The target was large ribosomal subunit protein uL22 from the Parcubacteria group, or possibly one domain of it. Its site was a mostly helical surface with an adjoining loop, where exposed leucines lay among charged and polar side chains.

Target sequence: MEFKAKIMNLRASPRKLKLVADLVRGKKLAEALQQLDASLLALAQPVVKLLRSAEANAKNNHKFGEGVLWVSKIEVGQGPVLKRWRPAARGSAHPIRRPMAHLKLELSDINPKSKTKVATKK

Starting minibinder sequence: SNEAVRLMRIAYRAMFAILFGPDSDEDMRIYEDAMDEMKERGLELPFRENLRIPMEVQQEVLNQ

Computed backbone of the complex, before any changes:
């Protein structure tokens, strides 16, 4: 059973957001939230918000009452980036980038590491 | 073990340098190279038993 959530056009650097996603991929939801709460990362907050949204979906909309949820997938996509150059004058201002990102994740009631358990059964 | 901890610290240091500082192509390459080597060894960055390591490295980067 899988519970999905996404945020499109989040005002965040996709490269930086991918690093935060790497921190939580494959972990129990409780451990992922604990690690993000212990960090001082500003970008942890959108990830926490999305994780809690997916958990609320599981409990409220799909009646997942008990059990352990795992971050089975978390993916960061690049959103629109508009770059403007103004070569109108020497030493003029540097262009300002406004990167956007897409954040998608899935929670599962299946441990993503259960594959190694099957693989060790010889 | 000792090499696994060394790789994890390299990856976390590059990660936190990017996250707390300027986005650097060099730091990103360092991070990706460390993650690729860890993947080849069957290692993963976020691991419950290793929560101390990321907190230590985060503090080291912030103290720079």
């Amino acid at each position: 059973m899988e519970f999905k959530a996404k945020i499109m056009n989040l005002r965040a650097s996709p490269r930086k957001l991918k690093l935060v996603a790497d921190l939580v991929r494959g972990k129990k939801l409780a451990e992922a939230l604990q690690q993000l709460d212990a960090s001082l990362l500003a970008l942890a907050q959108p990830v926490v918000k999305l994780l809690r949204s997916a958990e609320a979906n599981a409990k409220n909309n799909h009646k997942f009452g008990e059990g352990v949820l795992w971050v089975s997938k978390i993916e960061v996509g690049q959103g629109p980036v508009l770059k403007r150059w103004r070569p109108a004058a020497r030493g003029s201002a540097h262009p300002i980038r406004r990167p956007m990102a897409h954040l998608k994740l899935e929670l599962s009631d299946i441990n993503p590491k259960s594959k190694t358990k099957v693989a060790t059964k010889k | 073990s000792n090499e696994a901890v060394r790789l994890m610290r390299i990856a976390y240091r590059a990660m936190f340098a990017i996250l707390f500082g300027p986005d650097s192509d060099e730091d990103m390459r360092i991070y990706e190279d460390a993650m690729d080597e860890m993947k080849e060894r069957g290692l993963e960055l976020p691991f419950r038993e290793n929560l101390r390591i990321p907190m230590e490295v985060q503090q080291e980067v912030l103290n720079q």

In the starting model, the binder's first helix lay against target Leu19, Val20, Leu23, Leu40 and Leu41. The following loop and second helix met target Arg15, Lys16 and Asp22, while the third and fourth helices reached target Lys27, Lys113 and the stretch from Gln34 to Leu40. All structures and outcomes here were computed, and none was tested experimentally. Each candidate was made from the best design at that point, called the current lead, and all changes were to the binder.

## Candidate 1: P46D

Binder Pro46, in the third helix, rested against target Leu23 and Lys27. Under P46D, predicted affinity for the target went down. The variant could not be placed with confidence, so its contacts were unknown. Aspartate may have been a poor substitute for a nonpolar ring beside a leucine.

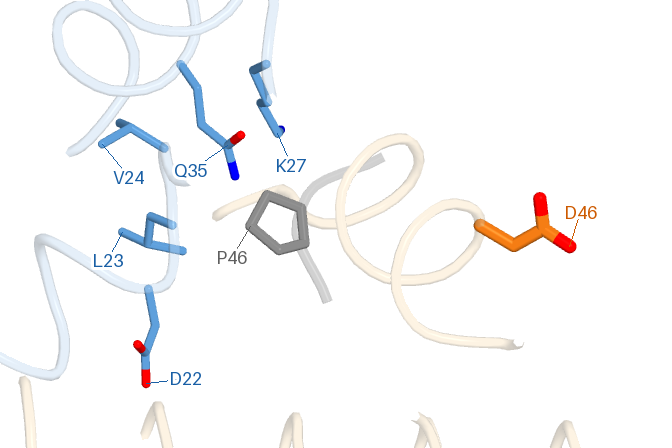
P46D laid onto the earlier pose near target Leu23 and Lys27, with the old side chain in gray, the new one in orange and target residues in blue. Each close-up shows one of several predicted models, with close polar atoms joined by dashes; some don't hold up in repeat predictions, and the text doesn't count them.

## Candidate 2: P46E/Q58M

Binder Pro46 was replaced together with Gln58, a fourth-helix residue that touched target Ser39 and hydrogen-bonded to the backbone of target Leu40. The predicted effect was a looser hold on the target, and no reliable pose emerged. Position 46 again carried an acid, and a methionine side chain could not reproduce glutamine's hydrogen bonding, so either change could have been responsible.

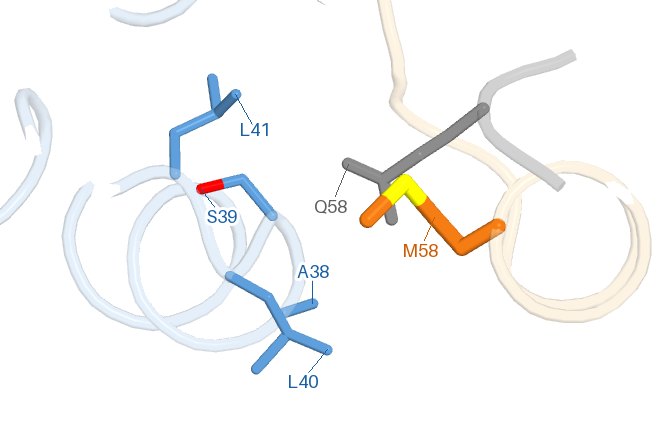
Q58M beside target Ala38, Ser39, Leu40 and Leu41.

## Candidate 3: Y31S/L51R

Binder Tyr31, in the second helix, lay on target Leu19 and hydrogen-bonded to target Asp22; binder Leu51, in the fourth, met target Gln34 and Gln35. Judged against the current lead, Y31S/L51R conferred greatly diminished predicted binding. The binding mode was uncertain. Serine was probably too short for either of tyrosine's roles, although its effect could not be separated from that of the arginine.

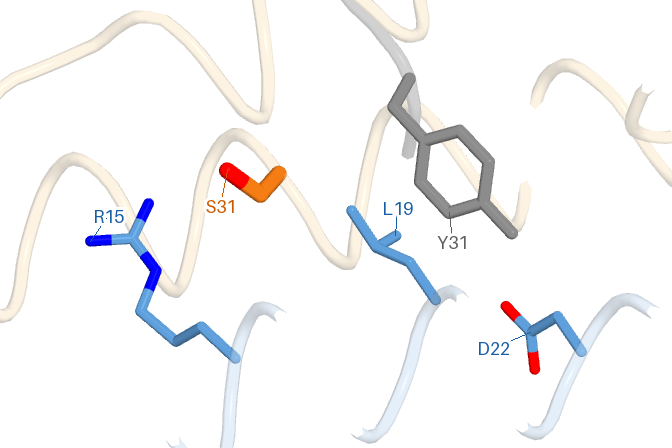
Y31S superimposed on the earlier pose, with target Arg15, Leu19 and Asp22.

## Candidate 4: D25A/M28I

In the binder's second helix, Asp25 formed a salt bridge with target Arg15, and Met28 lay across target Arg15 and Leu19. The D25A/M28I change seemed to hurt modelled binding and left no dependable pose. Loss of the charge pair, a β-branched residue in the helix, or both might have accounted for this.

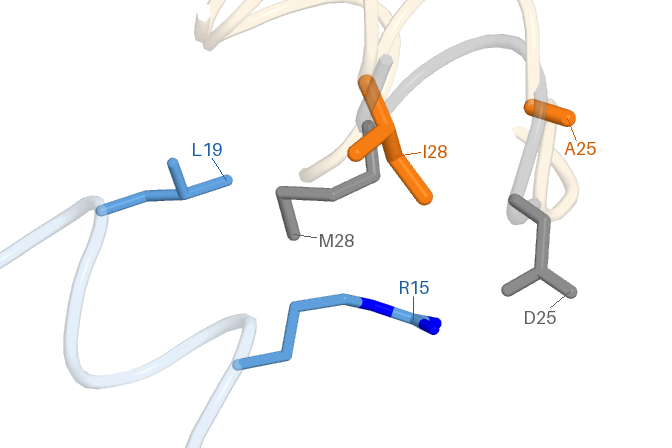
D25A and M28I with target Arg15 and Leu19.

## Candidate 5: L62F

Binder Leu62, near the end of the fourth helix, only grazed target Leu40. According to the prediction, L62F made the binder worse at holding the target. The complex was not confidently modelled, and so marginal an original contact did not explain the decline.

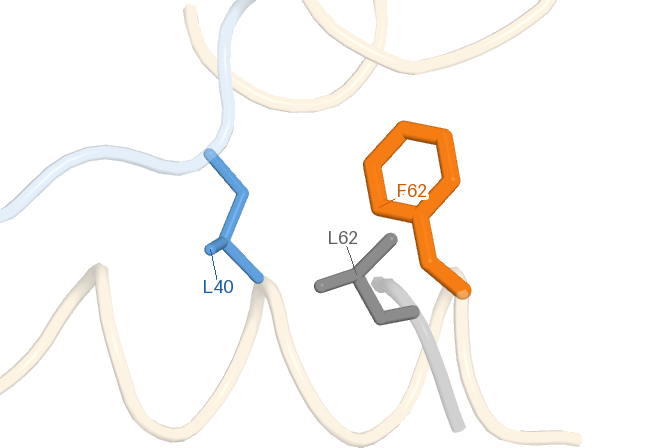
L62F overlaid on the earlier pose beside target Leu40.

## Candidate 6: S24L

Binder Ser24, in the loop after the first helix, made glancing contact with target Arg15. Under S24L, computed affinity fell sharply, and the binder's placement became uncertain. A small polar residue may have suited the shape of this loop better than a bulky one.

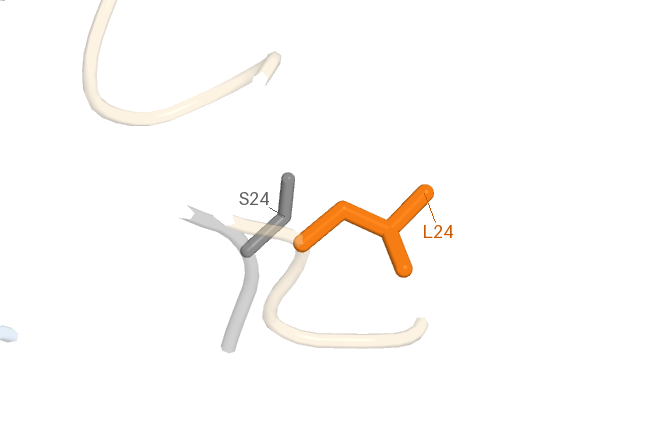
S24L, with no target residue near enough to be drawn.

## Candidate 7: L19V/D23E

Binder Leu19, in the first helix, nestled among target Lys16, Leu19, Val20 and Leu41. In the loop, binder Asp23 touched target Lys16 and formed a salt bridge with target Arg15. The expected effect of L19V/D23E was a looser hold, with no trustworthy pose. The shorter valine may have underfilled the hydrophobic patch, but the longer acid could also have disturbed the loop.

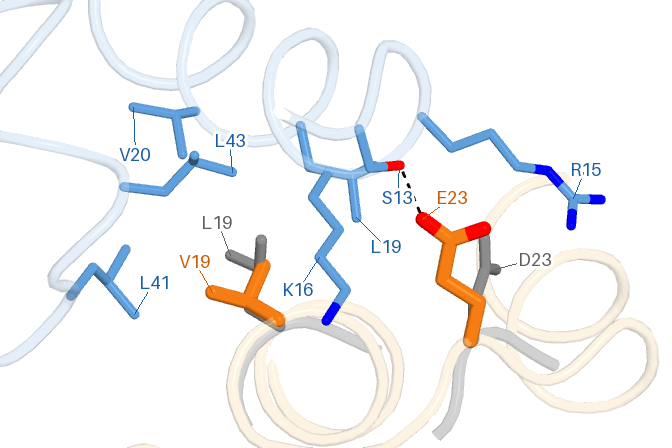
L19V and D23E with target Arg15, Lys16, Leu19, Val20 and Leu41.

## Candidate 8: A17K

Binder Ala17, in the first helix, had no lasting contact with the target. Judged against the current lead, still the starting design, A17K conferred improved predicted binding and was carried forward. The lysine made no lasting contact either, so direct interactions did not explain the gain.

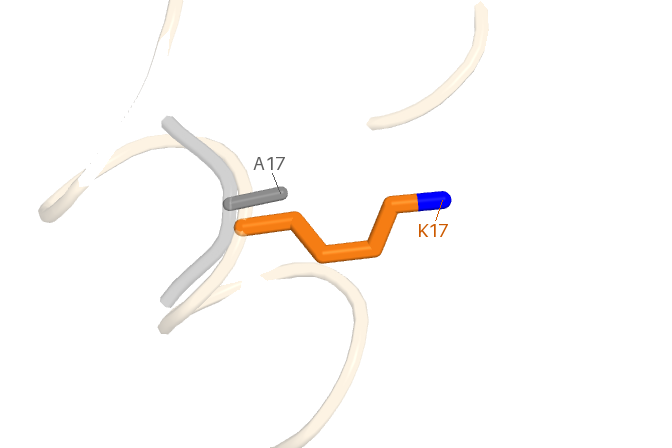
A17K, with no target residue within drawing distance.

## Candidate 9: L19D/D25E

This pair altered binder Leu19, at the hydrophobic patch around target Val20, and binder Asp25, the partner of target Arg15. The L19D/D25E change seemed to hurt predicted binding severely, and no credible pose was obtained. Burying a carboxylate among nonpolar side chains is costly, making L19D the likelier cause, although it was not tested alone.

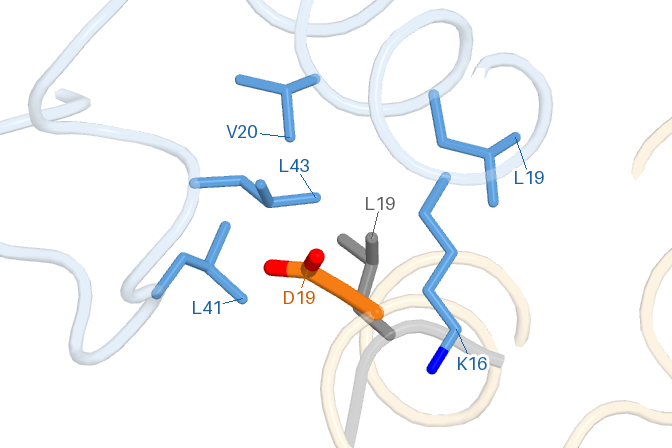
L19D laid onto the earlier pose among target Lys16, Leu19, Val20 and Leu41.

## Candidate 10: Q58N

In the current lead, binder Gln58 only brushed target Ala38, Ser39 and Leu40. According to the prediction, Q58N made the binder much worse at holding the target. Asn58 had no stable contact, and the binder shifted. Its Leu45 gained a backbone hydrogen bond to target Lys27 and its Phe47 met target Gln35, while its Phe20 left target Leu40 and its Pro54 left target Gln35. Asparagine, one methylene shorter, probably could not reach the target loop.

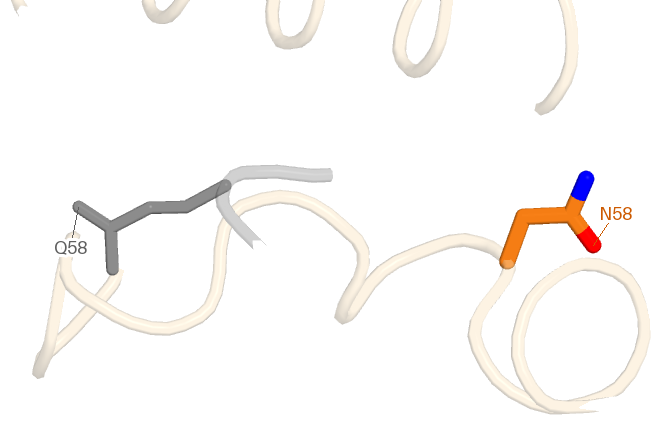
Q58N with the old binder laid onto the new pose and no target residue close enough to show.

## Candidate 11: M28Q

Binder Met28 contacted both Arg15 and Leu19 of the target. Under M28Q, predicted affinity went down. Gln28 kept the contact with the arginine but lost the leucine, suggesting that a polar amide covered this nonpolar surface less well than methionine's flexible thioether chain.

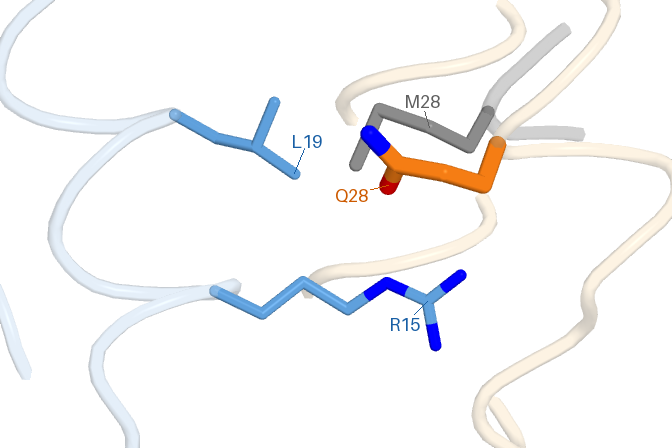
M28Q beside target Arg15 and Leu19.

## Candidate 12: S24E

Binder Ser24, at the fringe of target Arg15, became glutamate. The modelled effect was a looser hold. Glu24 still only skimmed the arginine, forming no salt bridge, and binder Met28 lost contact with target Leu19. As with leucine, a larger residue may have unsettled the loop and the adjoining helix.

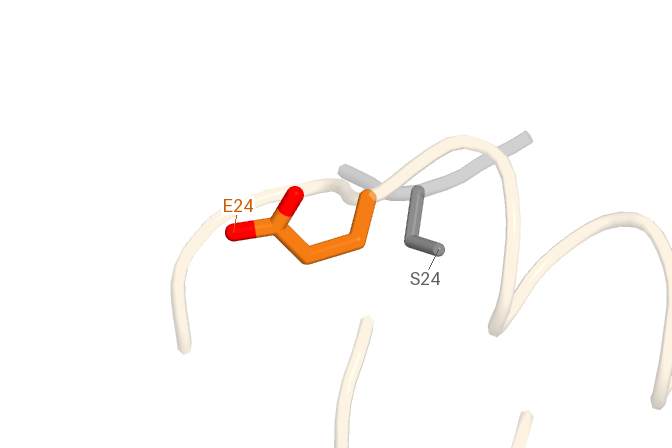
S24E, with no target residue close enough to appear.

## Candidate 13: Q58E

Binder Gln58, lightly touching target Ala38 through Leu40, was exchanged for its acidic counterpart. Judged against the current lead, Q58E conferred improved predicted binding and was retained alongside A17K. Glu58 rested on target Ser39 and hydrogen-bonded to it and to the backbone of target Leu40. Elsewhere, binder Gly21 regained a backbone hydrogen bond to target Lys16, and binder Leu51 left target Gln35. Glutamate plausibly combined glutamine's reach with a stronger hydrogen-bond acceptor.

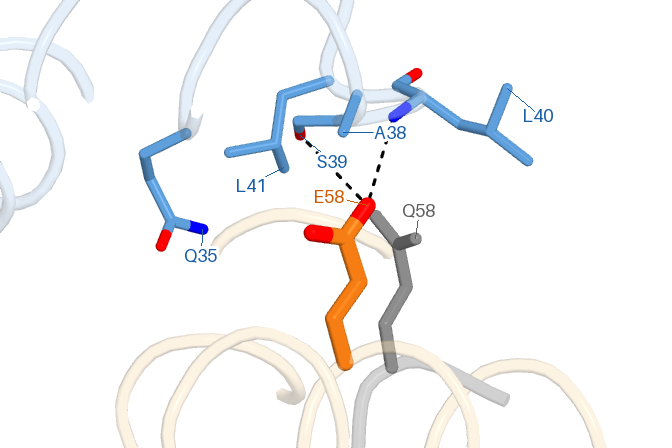
Q58E with target Gln35, Ala38, Ser39, Leu40 and Leu41.

## Candidate 14: F20Y/M35R

Binder Phe20, ending the first helix, lay against target Leu40 and Leu41, whereas binder Met35, in the second, had no persistent target contact. The F20Y/M35R change seemed to help predicted binding, and both substitutions entered the current lead. Tyr20 stayed against both leucines and hydrogen-bonded to their backbone, while Arg35 formed a salt bridge with target Asp22. Binder Arg48 also met target Arg25, binder Leu51 traded target Gln34 for Gln35, and binder Phe16 left target Leu41. Either new polar interaction could have contributed, since neither change was isolated.

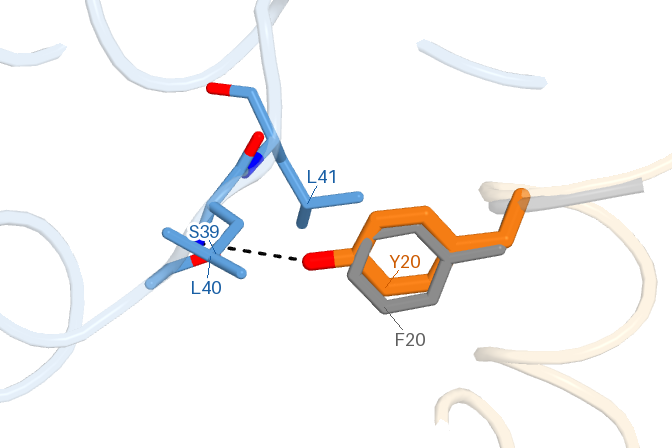
F20Y beside target Ser39, Leu40 and Leu41.

## Candidate 15: R13A

Binder Arg13, in the first helix, did not steadily engage the target. According to the prediction, R13A made the binder far worse at holding it. Ala13 was likewise unengaged, but the pose moved. Binder Tyr12 and Phe16 left target Leu23, and binder Leu19 left target Val20. Binder Glu44 instead paired with target Lys113, and binder Phe47 met target Leu23 and Lys27. The arginine may have acted indirectly, through the binder's fold or charge.

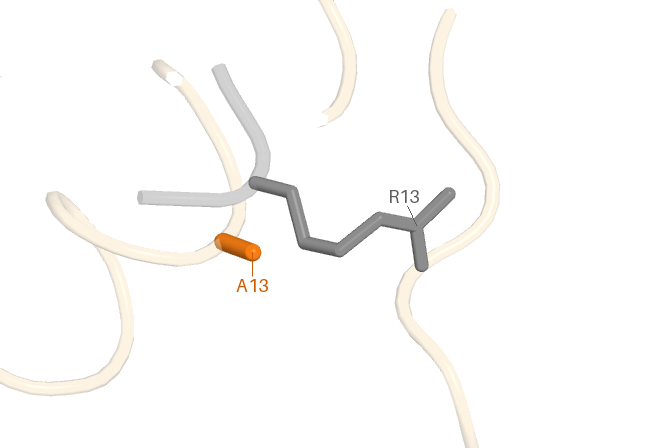
R13A, with no target residue near enough to display.

## Candidate 16: I18T/L19G

In the first helix, binder Ile18 touched target Leu19, and binder Leu19 sat among target Lys16, Leu19, Val20 and Leu41. Under I18T/L19G, predicted affinity dropped steeply, and the binder could not be reliably positioned. Together the changes removed nonpolar bulk and probably weakened the helix.

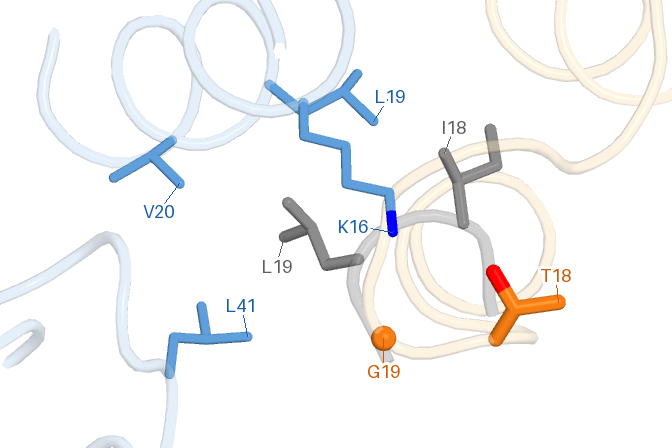
I18T and L19G overlaid on the earlier pose, with target Lys16, Leu19, Val20 and Leu41.

## Final design

The best design was candidate 14, carrying A17K/F20Y/M35R/Q58E. It was predicted to bind far better than the starting design, and its interface was modelled with confidence.

Final sequence: SNEAVRLMRIAYRAMFKILYGPDSDEDMRIYEDARDEMKERGLELPFRENLRIPMEVEQEVLNQ

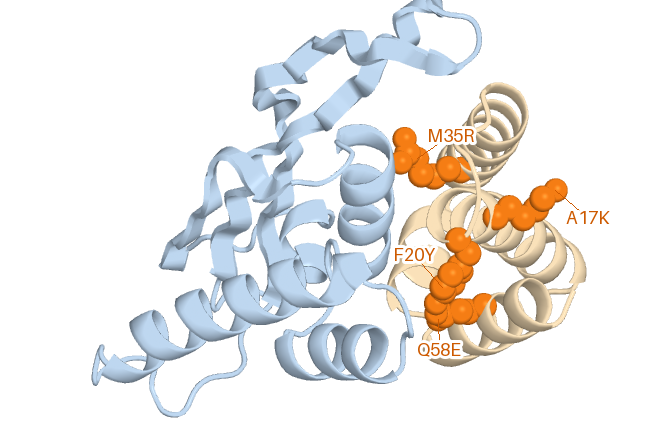
The final complex, with the target in pale blue, the binder in pale orange and side chains that differ from the start as orange spheres.

## What the predictions favored

The predictions favored a nonpolar face over the target's leucines. Binder Tyr12, Met15 and Phe16 covered target Leu23; binder Met15, Ile18, Leu19, Met28 and Tyr31 surrounded target Leu19; and binder Leu19 also reached target Val20 and Leu41.

Around this face, they favored polar groups long enough to meet a partner. Binder Tyr20 and Glu58 hydrogen-bonded to the target loop from Ser39 to Leu41, binder Asp25 paired with target Arg15, and binder Tyr31 and Arg35 engaged target Asp22. Binder Arg13 and Lys17 were each preferred to alanine despite lacking steady contacts.

Single changes argued against aspartate at binder position 46, leucine or glutamate at 24, glutamine at 28, asparagine at 58 and phenylalanine at 62. Paired changes suggested, less conclusively, that shrinking binder Ile18, Leu19 or Tyr31, or putting a charge into the nonpolar face, was also best avoided.